# Substitutions at a nanobody interface with a CPXCG protein

The starting design was a 117-residue nanobody (VHH) modelled against a CPXCG motif-containing cysteine-rich protein from Gammaproteobacteria. None of the binders described here was made or assayed; all structures and binding effects are predictions.

Target sequence: MAASLLFQKLVVLLMQEKMMNPLETVDLVCPYCSETFSLTVDCSGGDQEYTEDCSVCCAPVSIRVVIGRALEVSVERESD

Starting nanobody: QVQLQESGGGLVQAGGSLRLSCAASGSTSSINSMGWYRQAPGKQRELVAVIEDGSTDYADSVKGRFTISRDNAKNTVYLQMDSLRPEDTAVYYCNALVGGPPYRHYWGQGTQVTVSS

Predicted complex (target, then binder):
Amino acid sequence: MAASLLFQKLVVLLMQEKMMNPLETVDLVCPYCSETFSLTVDCSGGDQEYTEDCSVCCAPVSIRVVIGRALEVSVERESD
Amino acid sequence: QVQLQESGGGLVQAGGSLRLSCAASGSTSSINSMGWYRQAPGKQRELVAVIEDGSTDYADSVKGRFTISRDNAKNTVYLQMDSLRPEDTAVYYCNALVGGPPYRHYWGQGTQVTVSS
Repeated sequence: MAASLLFQKLVVLLMQEKMMNPLETVDLVCPYCSETFSLTVDCSGGDQEYTEDCSVCCAPVSIRVVIGRALEVSVERESD
Repeated sequence: QVQLQESGGGLVQAGGSLRLSCAASGSTSSINSMGWYRQAPGKQRELVAVIEDGSTDYADSVKGRFTISRDNAKNTVYLQMDSLRPEDTAVYYCNALVGGPPYRHYWGQGTQVTVSS
């Protein structure tokens, strides 16, 4: 009883962690340095637009997130 | 790629019932879990119910009133919503969690549920 109940609680907690905050990690190519950097997006916030620094070259990039059938993320130089 | 199609939304009076359906197609063998989120105007999407391998969980606000179930033969999940309240008014989105790590989320187009008093 105790071990089975603990296992059931662990399964529920793992399931909640995966689903409660619909997070998705994506790899992007920096438009300045061409290196790959990772971004974690919280899909519960819907469509988003913000500035992020490339983790490799520190240049500011413009991030646009669209939540359609799946997560869509684009990255551009912040200014032309 | 996984495609999700919701149906069953509509207008209902408080105390009433609706049953939402979500049919999955595409690479459905890679689906780990399926669930329902809802989003009221001006709010973030919140988890309503989730099902993975027969295990289910619910948001506290809907426990005892909503039931999620899955028909694996049809790759379809259902959300039976009973004792509906005006605060249940929202767009309901089906979600499929695929692969992992990293996990991918796939979403349906949303179906409007409106509960009038």

Numbering is sequential along each chain and follows no antibody scheme.

The nanobody's CDR2 loop lay against a target helix carrying Met15, Gln16, Lys18 and Met19. CDR3 reached from that helix across the target's Pro22 to Glu24, on a strand. The framework also took part: Tyr37 and Leu47 met target Met19, while Arg45 and Trp107 formed backbone hydrogen bonds with target Ser44 and Arg69, respectively.

Each candidate was made from the incumbent, the best design up to that point, and compared with it. Substitutions always refer to the nanobody.

## CDR2 and the target helix

The first candidate carried Ser55Arg, at a CDR2 position where serine only grazed target Met15. It underperformed badly in silico and yielded no reliable model of the complex. The much longer arginine may have been hard to accommodate in this setting.

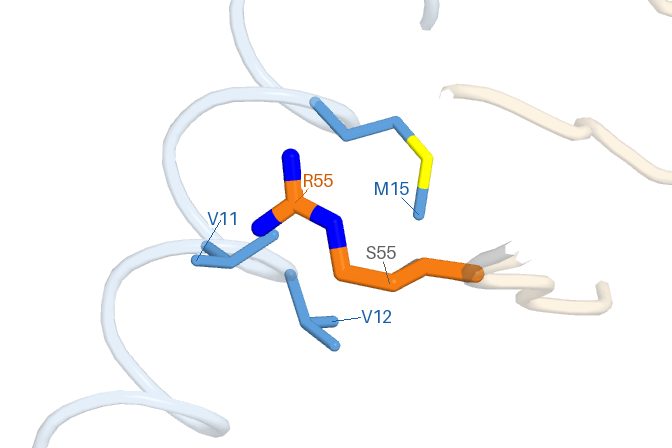
Ser55Arg overlaid on the incumbent's pose near target Val11, Val12 and Met15, with the old side chain gray, the new one orange and target residues blue. Throughout, dashed lines are the polar contacts of just the one model drawn; the text counts only contacts that most of the models share.

Ser55Arg/Pro102Met combined that substitution with replacement of a CDR3 proline that had no lasting contact with the target. The pair was far inferior by the score. The binding mode was again uncertain, so methionine had evidently not compensated for the arginine.

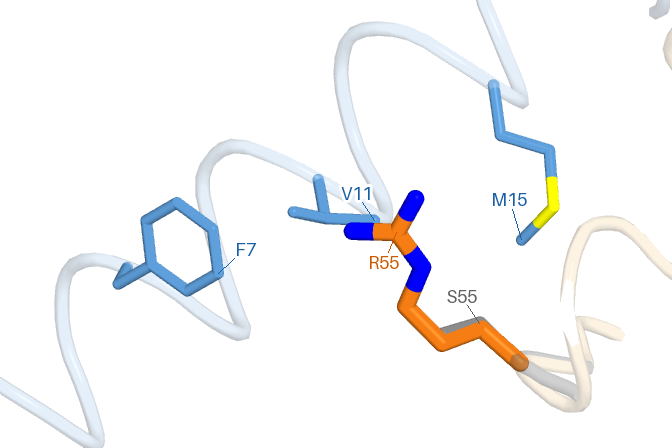
Ser55Arg overlaid on the incumbent's pose near target Phe7, Val11 and Met15.

Glu52Leu/Thr56Val made CDR2 more hydrophobic. Glu52 had packed against target Met15 and formed a salt bridge with target Lys18, whereas Thr56 only brushed Met15. The change was computed to be strongly unfavorable, and the nanobody could not be placed with confidence. Leucine cannot pair with lysine's charge, a plausible cost, although the two substitutions were not separated.

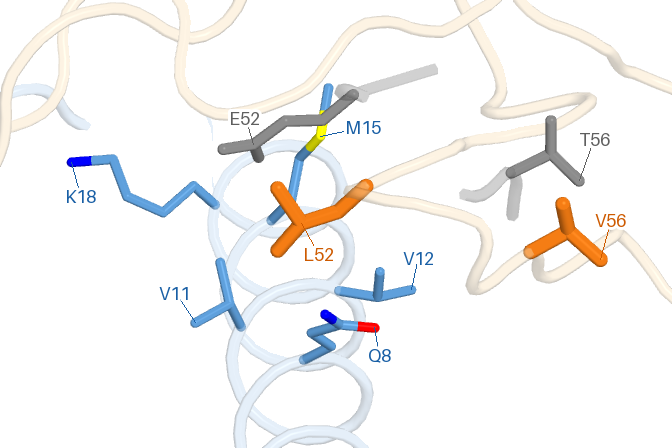
Glu52Leu/Thr56Val with target Gln8, Val11, Val12, Met15 and Lys18.

In Val50Gly/Ser55Arg, the arginine was accompanied by removal of a CDR2 side chain that had rested on target Met15 and Met19. This candidate outperformed the starting design in silico and became the incumbent. Gly50 made only glancing contact with the methionines, while Arg55 packed against target Val11. Since Ser55Arg alone had fared poorly, its effect depended on position 50. Glycine perhaps let the helix settle where arginine's long aliphatic stem could reach the valine, but Val50Gly was never examined alone.

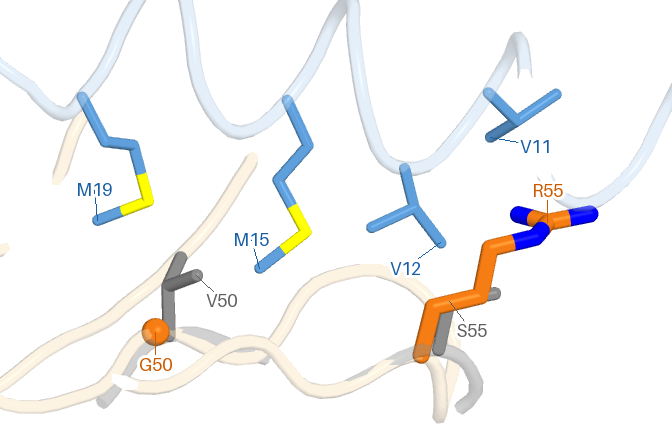
Val50Gly/Ser55Arg with target Val11, Val12, Met15 and Met19.

## CDR1 and CDR3 around Lys18 and Met19

Gly35Tyr placed a large ring at a CDR1 position that had lightly touched target Met19. By the score, it was markedly inferior. The tyrosine found no stable partner, and three other interactions disappeared: the hydrogen bond from Tyr37 to the backbone of target Met19, and the packing of Glu52 on target Met15 and of Arg55 on target Val11. The added bulk probably displaced the helix.

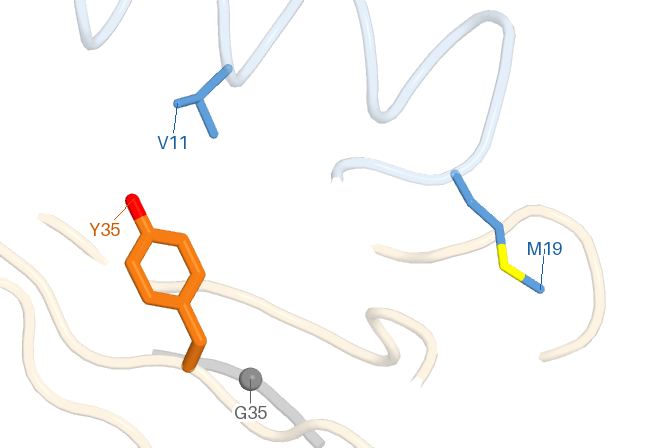
Gly35Tyr with target Val11 and Met19.

Tyr103His/Tyr106His altered two CDR3 tyrosines, which had lain against target Lys18 and Ala70, respectively. The candidate underperformed in silico. His103 still packed on the lysine, but His106 left the alanine and merely skimmed target Arg69. The smaller, more polar rings may have covered these surfaces less well, with neither identifiable as the sole cause.

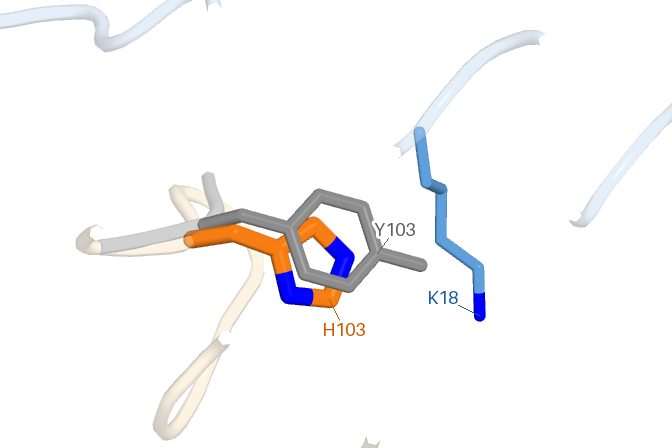
Tyr103His with target Lys18.

Ser33Phe enlarged a CDR1 residue that packed against target Met19 in the incumbent. It was computed to be highly unfavorable, even though the phenylalanine touched both Met15 and Met19 of the target. The contacts alone did not explain this. Aromatic rings often pack well with methionine, but there may have been too little room here.

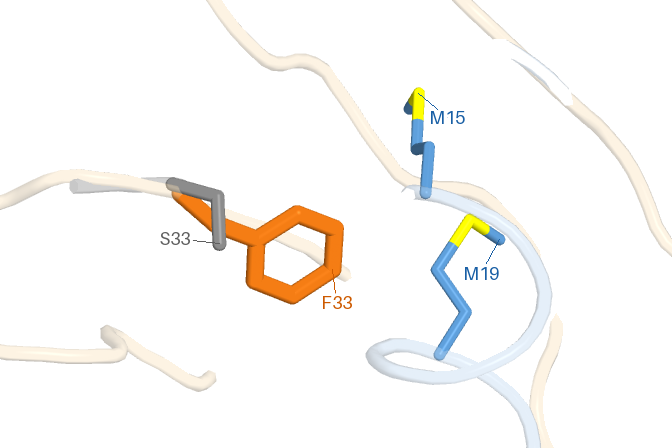
Ser33Phe with target Met15 and Met19.

## Around the charged residues Lys18 and Glu24

Glu52Phe/Arg104Asn replaced the salt-bridge partner of target Lys18 and a CDR3 arginine that lay against target Glu24. In silico, it underperformed by a wide margin. Phe52 still packed on target Met15, but the salt bridge was gone, and Arg55 lost target Val11. Asn104 hydrogen-bonded to Glu24, while the nanobody's His105 and Tyr106 gained packing on target Glu24 and Arg69, respectively. These gains apparently could not offset the losses along the helix.

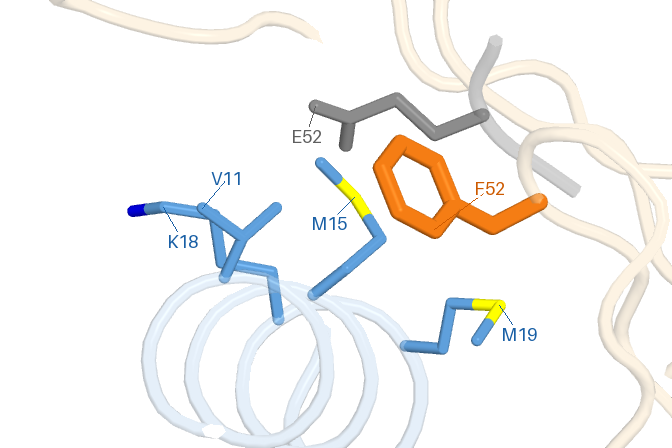
Glu52Phe with target Val11, Met15, Lys18 and Met19.

Tyr103Asp/Arg104Ile changed the adjacent CDR3 residues that contacted target Lys18 and Glu24. The result was far inferior by the score, with no trustworthy arrangement of the two chains. Aspartate might have attracted the lysine, but it lacks a ring to cover the lysine's stem, and isoleucine offers glutamate no polar partner. Either could have contributed.

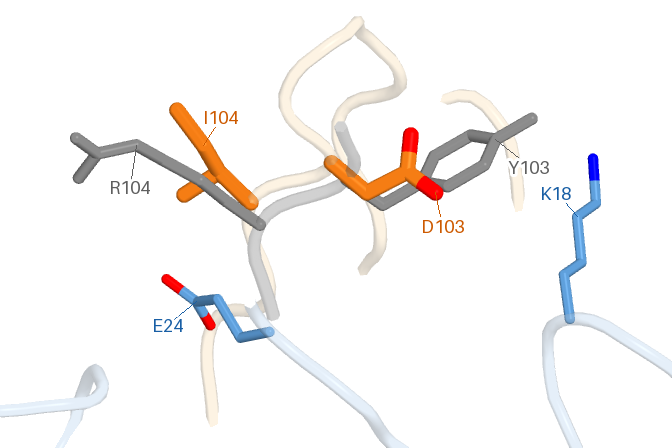
Tyr103Asp/Arg104Ile overlaid on the incumbent's pose near target Lys18 and Glu24.

Ser33Met/Tyr103Glu lengthened the serine beside target Met19 and put an acid in place of the ring on target Lys18. This combination was computed to be very unfavorable and gave no dependable complex. Crowding at position 33 and loss of aromatic packing at 103 were both possible causes. Neither acid introduced near Lys18 had paid off, although each had come with another substitution.

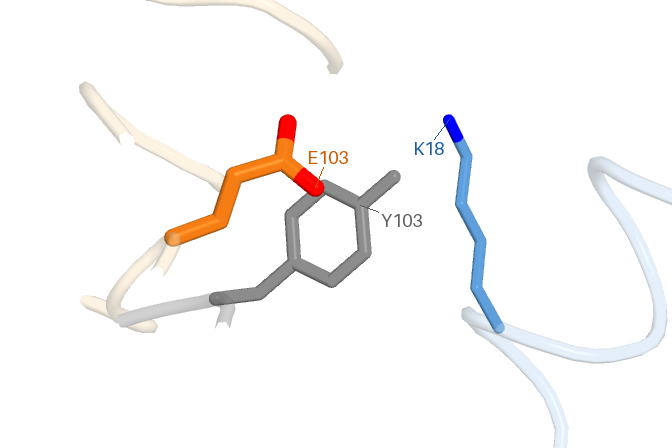
Tyr103Glu overlaid on the incumbent's pose near target Lys18.

## The helix face from Val11 to Met19

Asp53Ser/Arg55Ser removed two charges from CDR2. Asp53 had no persistent target contact, whereas Arg55 leaned on target Val11. The candidate underperformed severely in silico, and its placement was unresolved. Serine was probably too short to reach the valine, but an effect of Asp53 on the loop's shape could not be excluded.

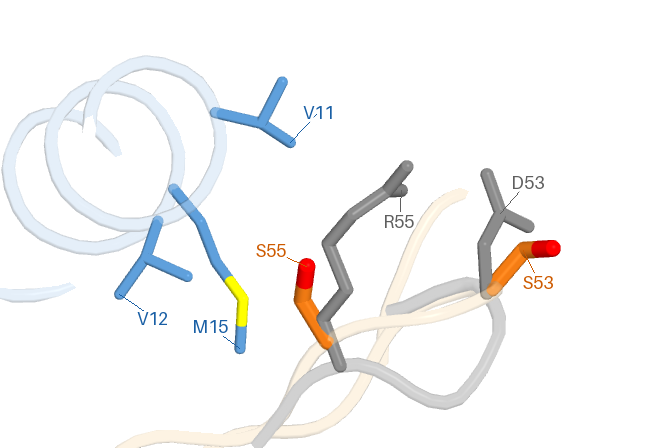
Asp53Ser/Arg55Ser overlaid on the incumbent's pose near target Val11, Val12 and Met15.

Ser33Thr/Ile51Lys added a methyl group beside target Met19 and replaced a CDR2 isoleucine that made only marginal contact with target Met15. By the score, the candidate was greatly inferior, and no convincing complex emerged. Isoleucine at this position usually faces the nanobody core, where a charge would be costly. The branched threonine may also have fitted poorly.

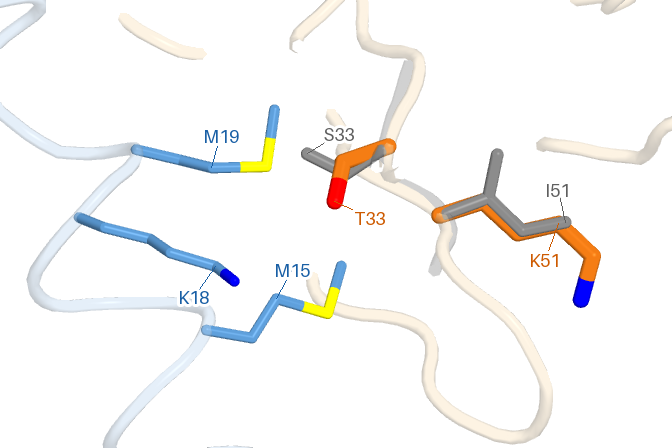
Ser33Thr/Ile51Lys overlaid on the incumbent's pose near target Met15, Lys18 and Met19.

Asp57Val changed a CDR2 residue that both hydrogen-bonded to and packed against target Gln16. The substitution was computed to be favorable and was carried forward. Val57 gave up the hydrogen bond but packed on target Met15 as well as Gln16. Elsewhere, Leu47 gained contact with target Met20, and Tyr103 lost its packing on target Lys18. A small hydrophobic group probably suited this methionine-rich face better than a carboxylate, which is costly to strip of water.

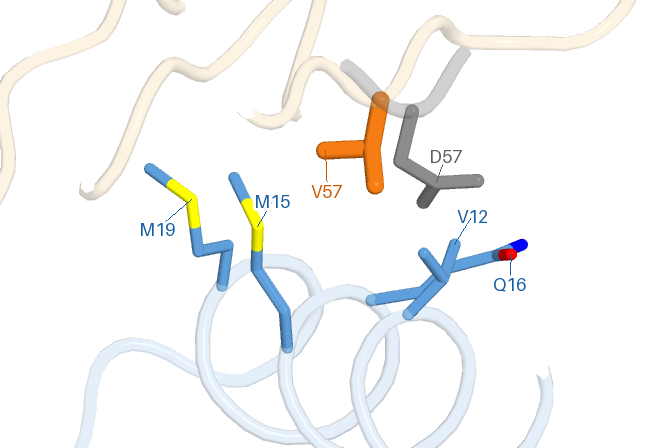
Asp57Val with target Val12, Met15, Gln16 and Met19.

## CDR3 and the segment from Lys18 to Glu24

Gly50Ile/Arg104Trp added hydrophobic bulk at two sites. Gly50 had sat at the fringe of target Met15 and Met19, and Arg104 had packed against and formed a salt bridge with target Glu24. The candidate was far inferior by the score and had no well-defined binding mode. Isoleucine may have refilled the space that glycine had opened, and tryptophan could not replace the charge pairing; their shares were unknown.

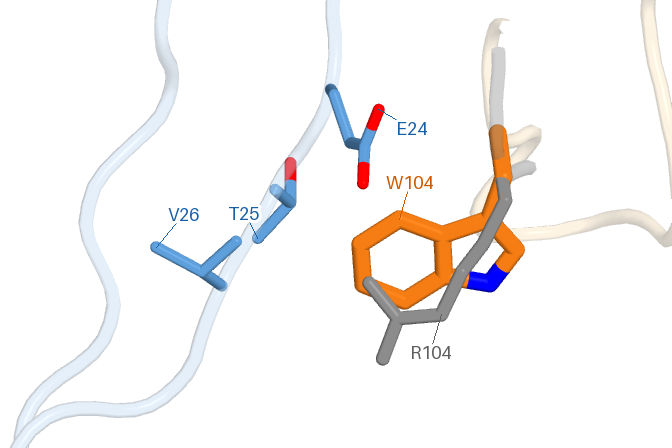
Arg104Trp overlaid on the incumbent's pose near target Glu24, Thr25 and Val26.

Arg104Asn was then examined alone, again replacing the salt-bridge partner of target Glu24. It was essentially level with the incumbent in silico and was not adopted. Asn104 packed against and hydrogen-bonded to Glu24, and Tyr103 regained target Lys18. A neutral hydrogen-bond donor thus seemed sufficient here. This also pointed to Phe52 as the likelier liability in Glu52Phe/Arg104Asn, although the backgrounds differed.

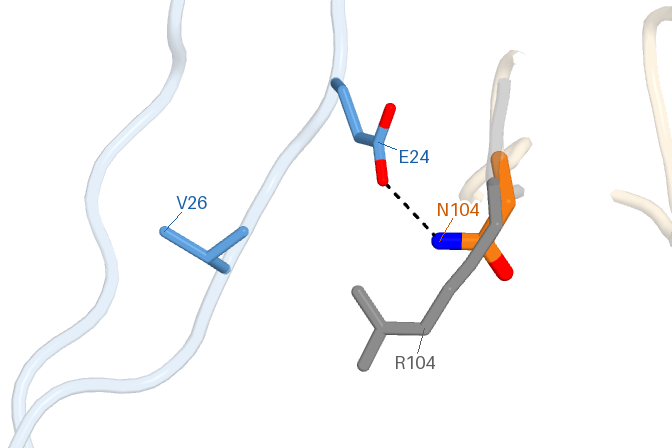
Arg104Asn with target Glu24 and Val26.

Leu97Tyr/His105Leu changed two CDR3 positions. Leu97 had packed against target Lys18. His105 had rested on target Pro22, hydrogen-bonded to the backbone of target Leu23, and used its own backbone to bond with target Glu24. The pair was superior by the score and became the incumbent.

Tyr97 packed on target Lys18 and Met19 and hydrogen-bonded to the Lys18 backbone. Leu105 kept the Pro22 and Glu24 interactions but lost the bond to Leu23. The nanobody's Asn32 gained a hydrogen bond to Lys18 and Tyr103 packed on that lysine, while Arg104 lost its packing on Glu24 but kept the salt bridge. Fuller enclosure of Lys18 and a nonpolar partner for Pro22 could each have helped.

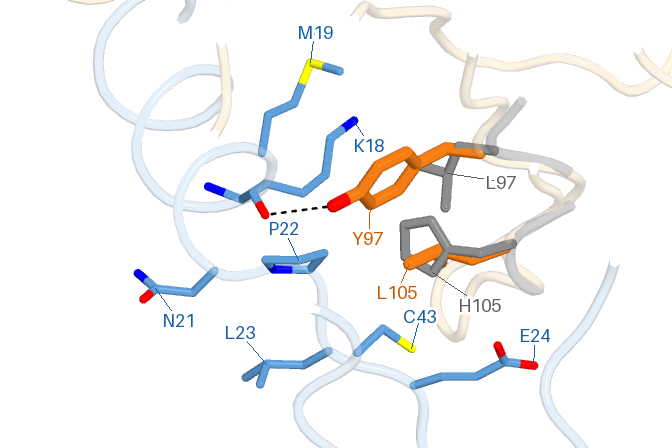
Leu97Tyr/His105Leu with target Lys18, Met19, Asn21, Pro22, Leu23, Glu24 and Cys43.

Leu105Ser put a small polar residue in place of the leucine that covered target Pro22 and bonded through its backbone to target Glu24. It was computed to be strongly unfavorable. Ser105 lost both interactions, keeping only a faint contact with Glu24, and Tyr97 shifted from target Met19 to Pro22. Because histidine and leucine had both preserved the backbone bond, a side chain large enough to rest on the proline probably held this part of CDR3 in place.

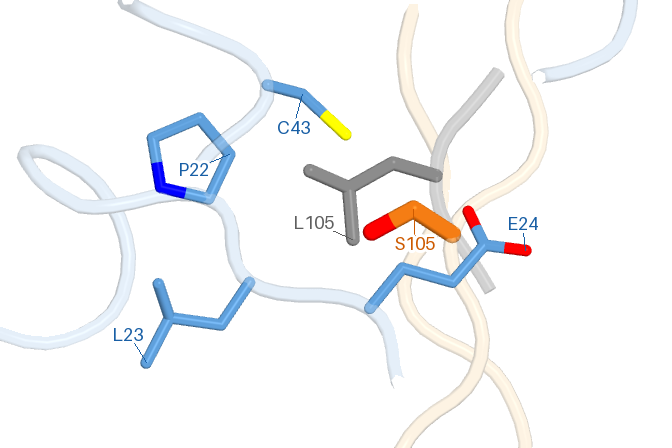
Leu105Ser with target Pro22, Leu23, Glu24 and Cys43.

## The resulting interface

The best design overall carried Val50Gly/Ser55Arg/Asp57Val/Leu97Tyr/His105Leu. It far outperformed the starting nanobody in silico, and its interface was predicted with confidence.

Final nanobody: QVQLQESGGGLVQAGGSLRLSCAASGSTSSINSMGWYRQAPGKQRELVAGIEDGRTVYADSVKGRFTISRDNAKNTVYLQMDSLRPEDTAVYYCNAYVGGPPYRLYWGQGTQVTVSS

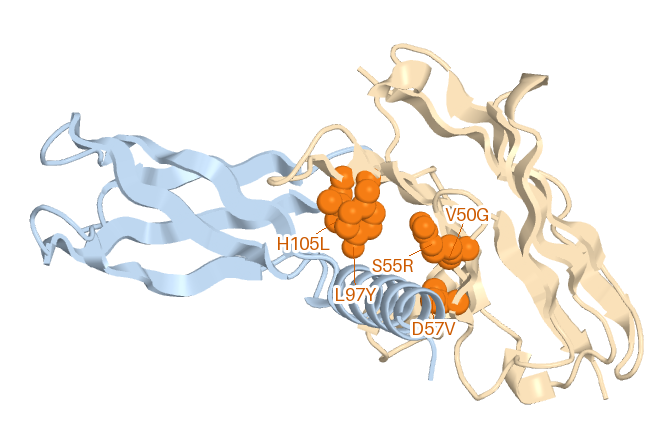
The final complex, with the target pale blue, the nanobody pale orange and side chains that differ from the start as orange spheres.

## What the target asks of a binder

Along the target helix, the predictions favored close, mostly nonpolar packing without excess bulk. Valine at nanobody position 57 suited target Met15 and Gln16. The long Arg55 reached target Val11 and Val12, but was favored only in company with Gly50. Target Lys18 was best served by an acid at 52, tyrosines at 97 and 103, and a hydrogen bond from Asn32.

Beyond the helix, the models favored a substantial side chain such as leucine at 105, covering target Pro22, and a polar partner at 104 for target Glu24, with arginine and asparagine about equal. Tyr106 covered target Ala70. The unchanged framework supplied the rest: Tyr37 and Leu47 at target Met19, Gln44 and Arg45 at target Ser44, and Trp107 against target Pro22, Cys43 and Ile67, with its backbone bond to Arg69.

The clearest predicted penalties came from aromatic bulk at 33 or 35 and from serine at 105. Evidence from paired substitutions also argued, less directly, against hydrophobic replacements for Glu52 or Arg104, acids at 103, a charge at 51, and refilling position 50.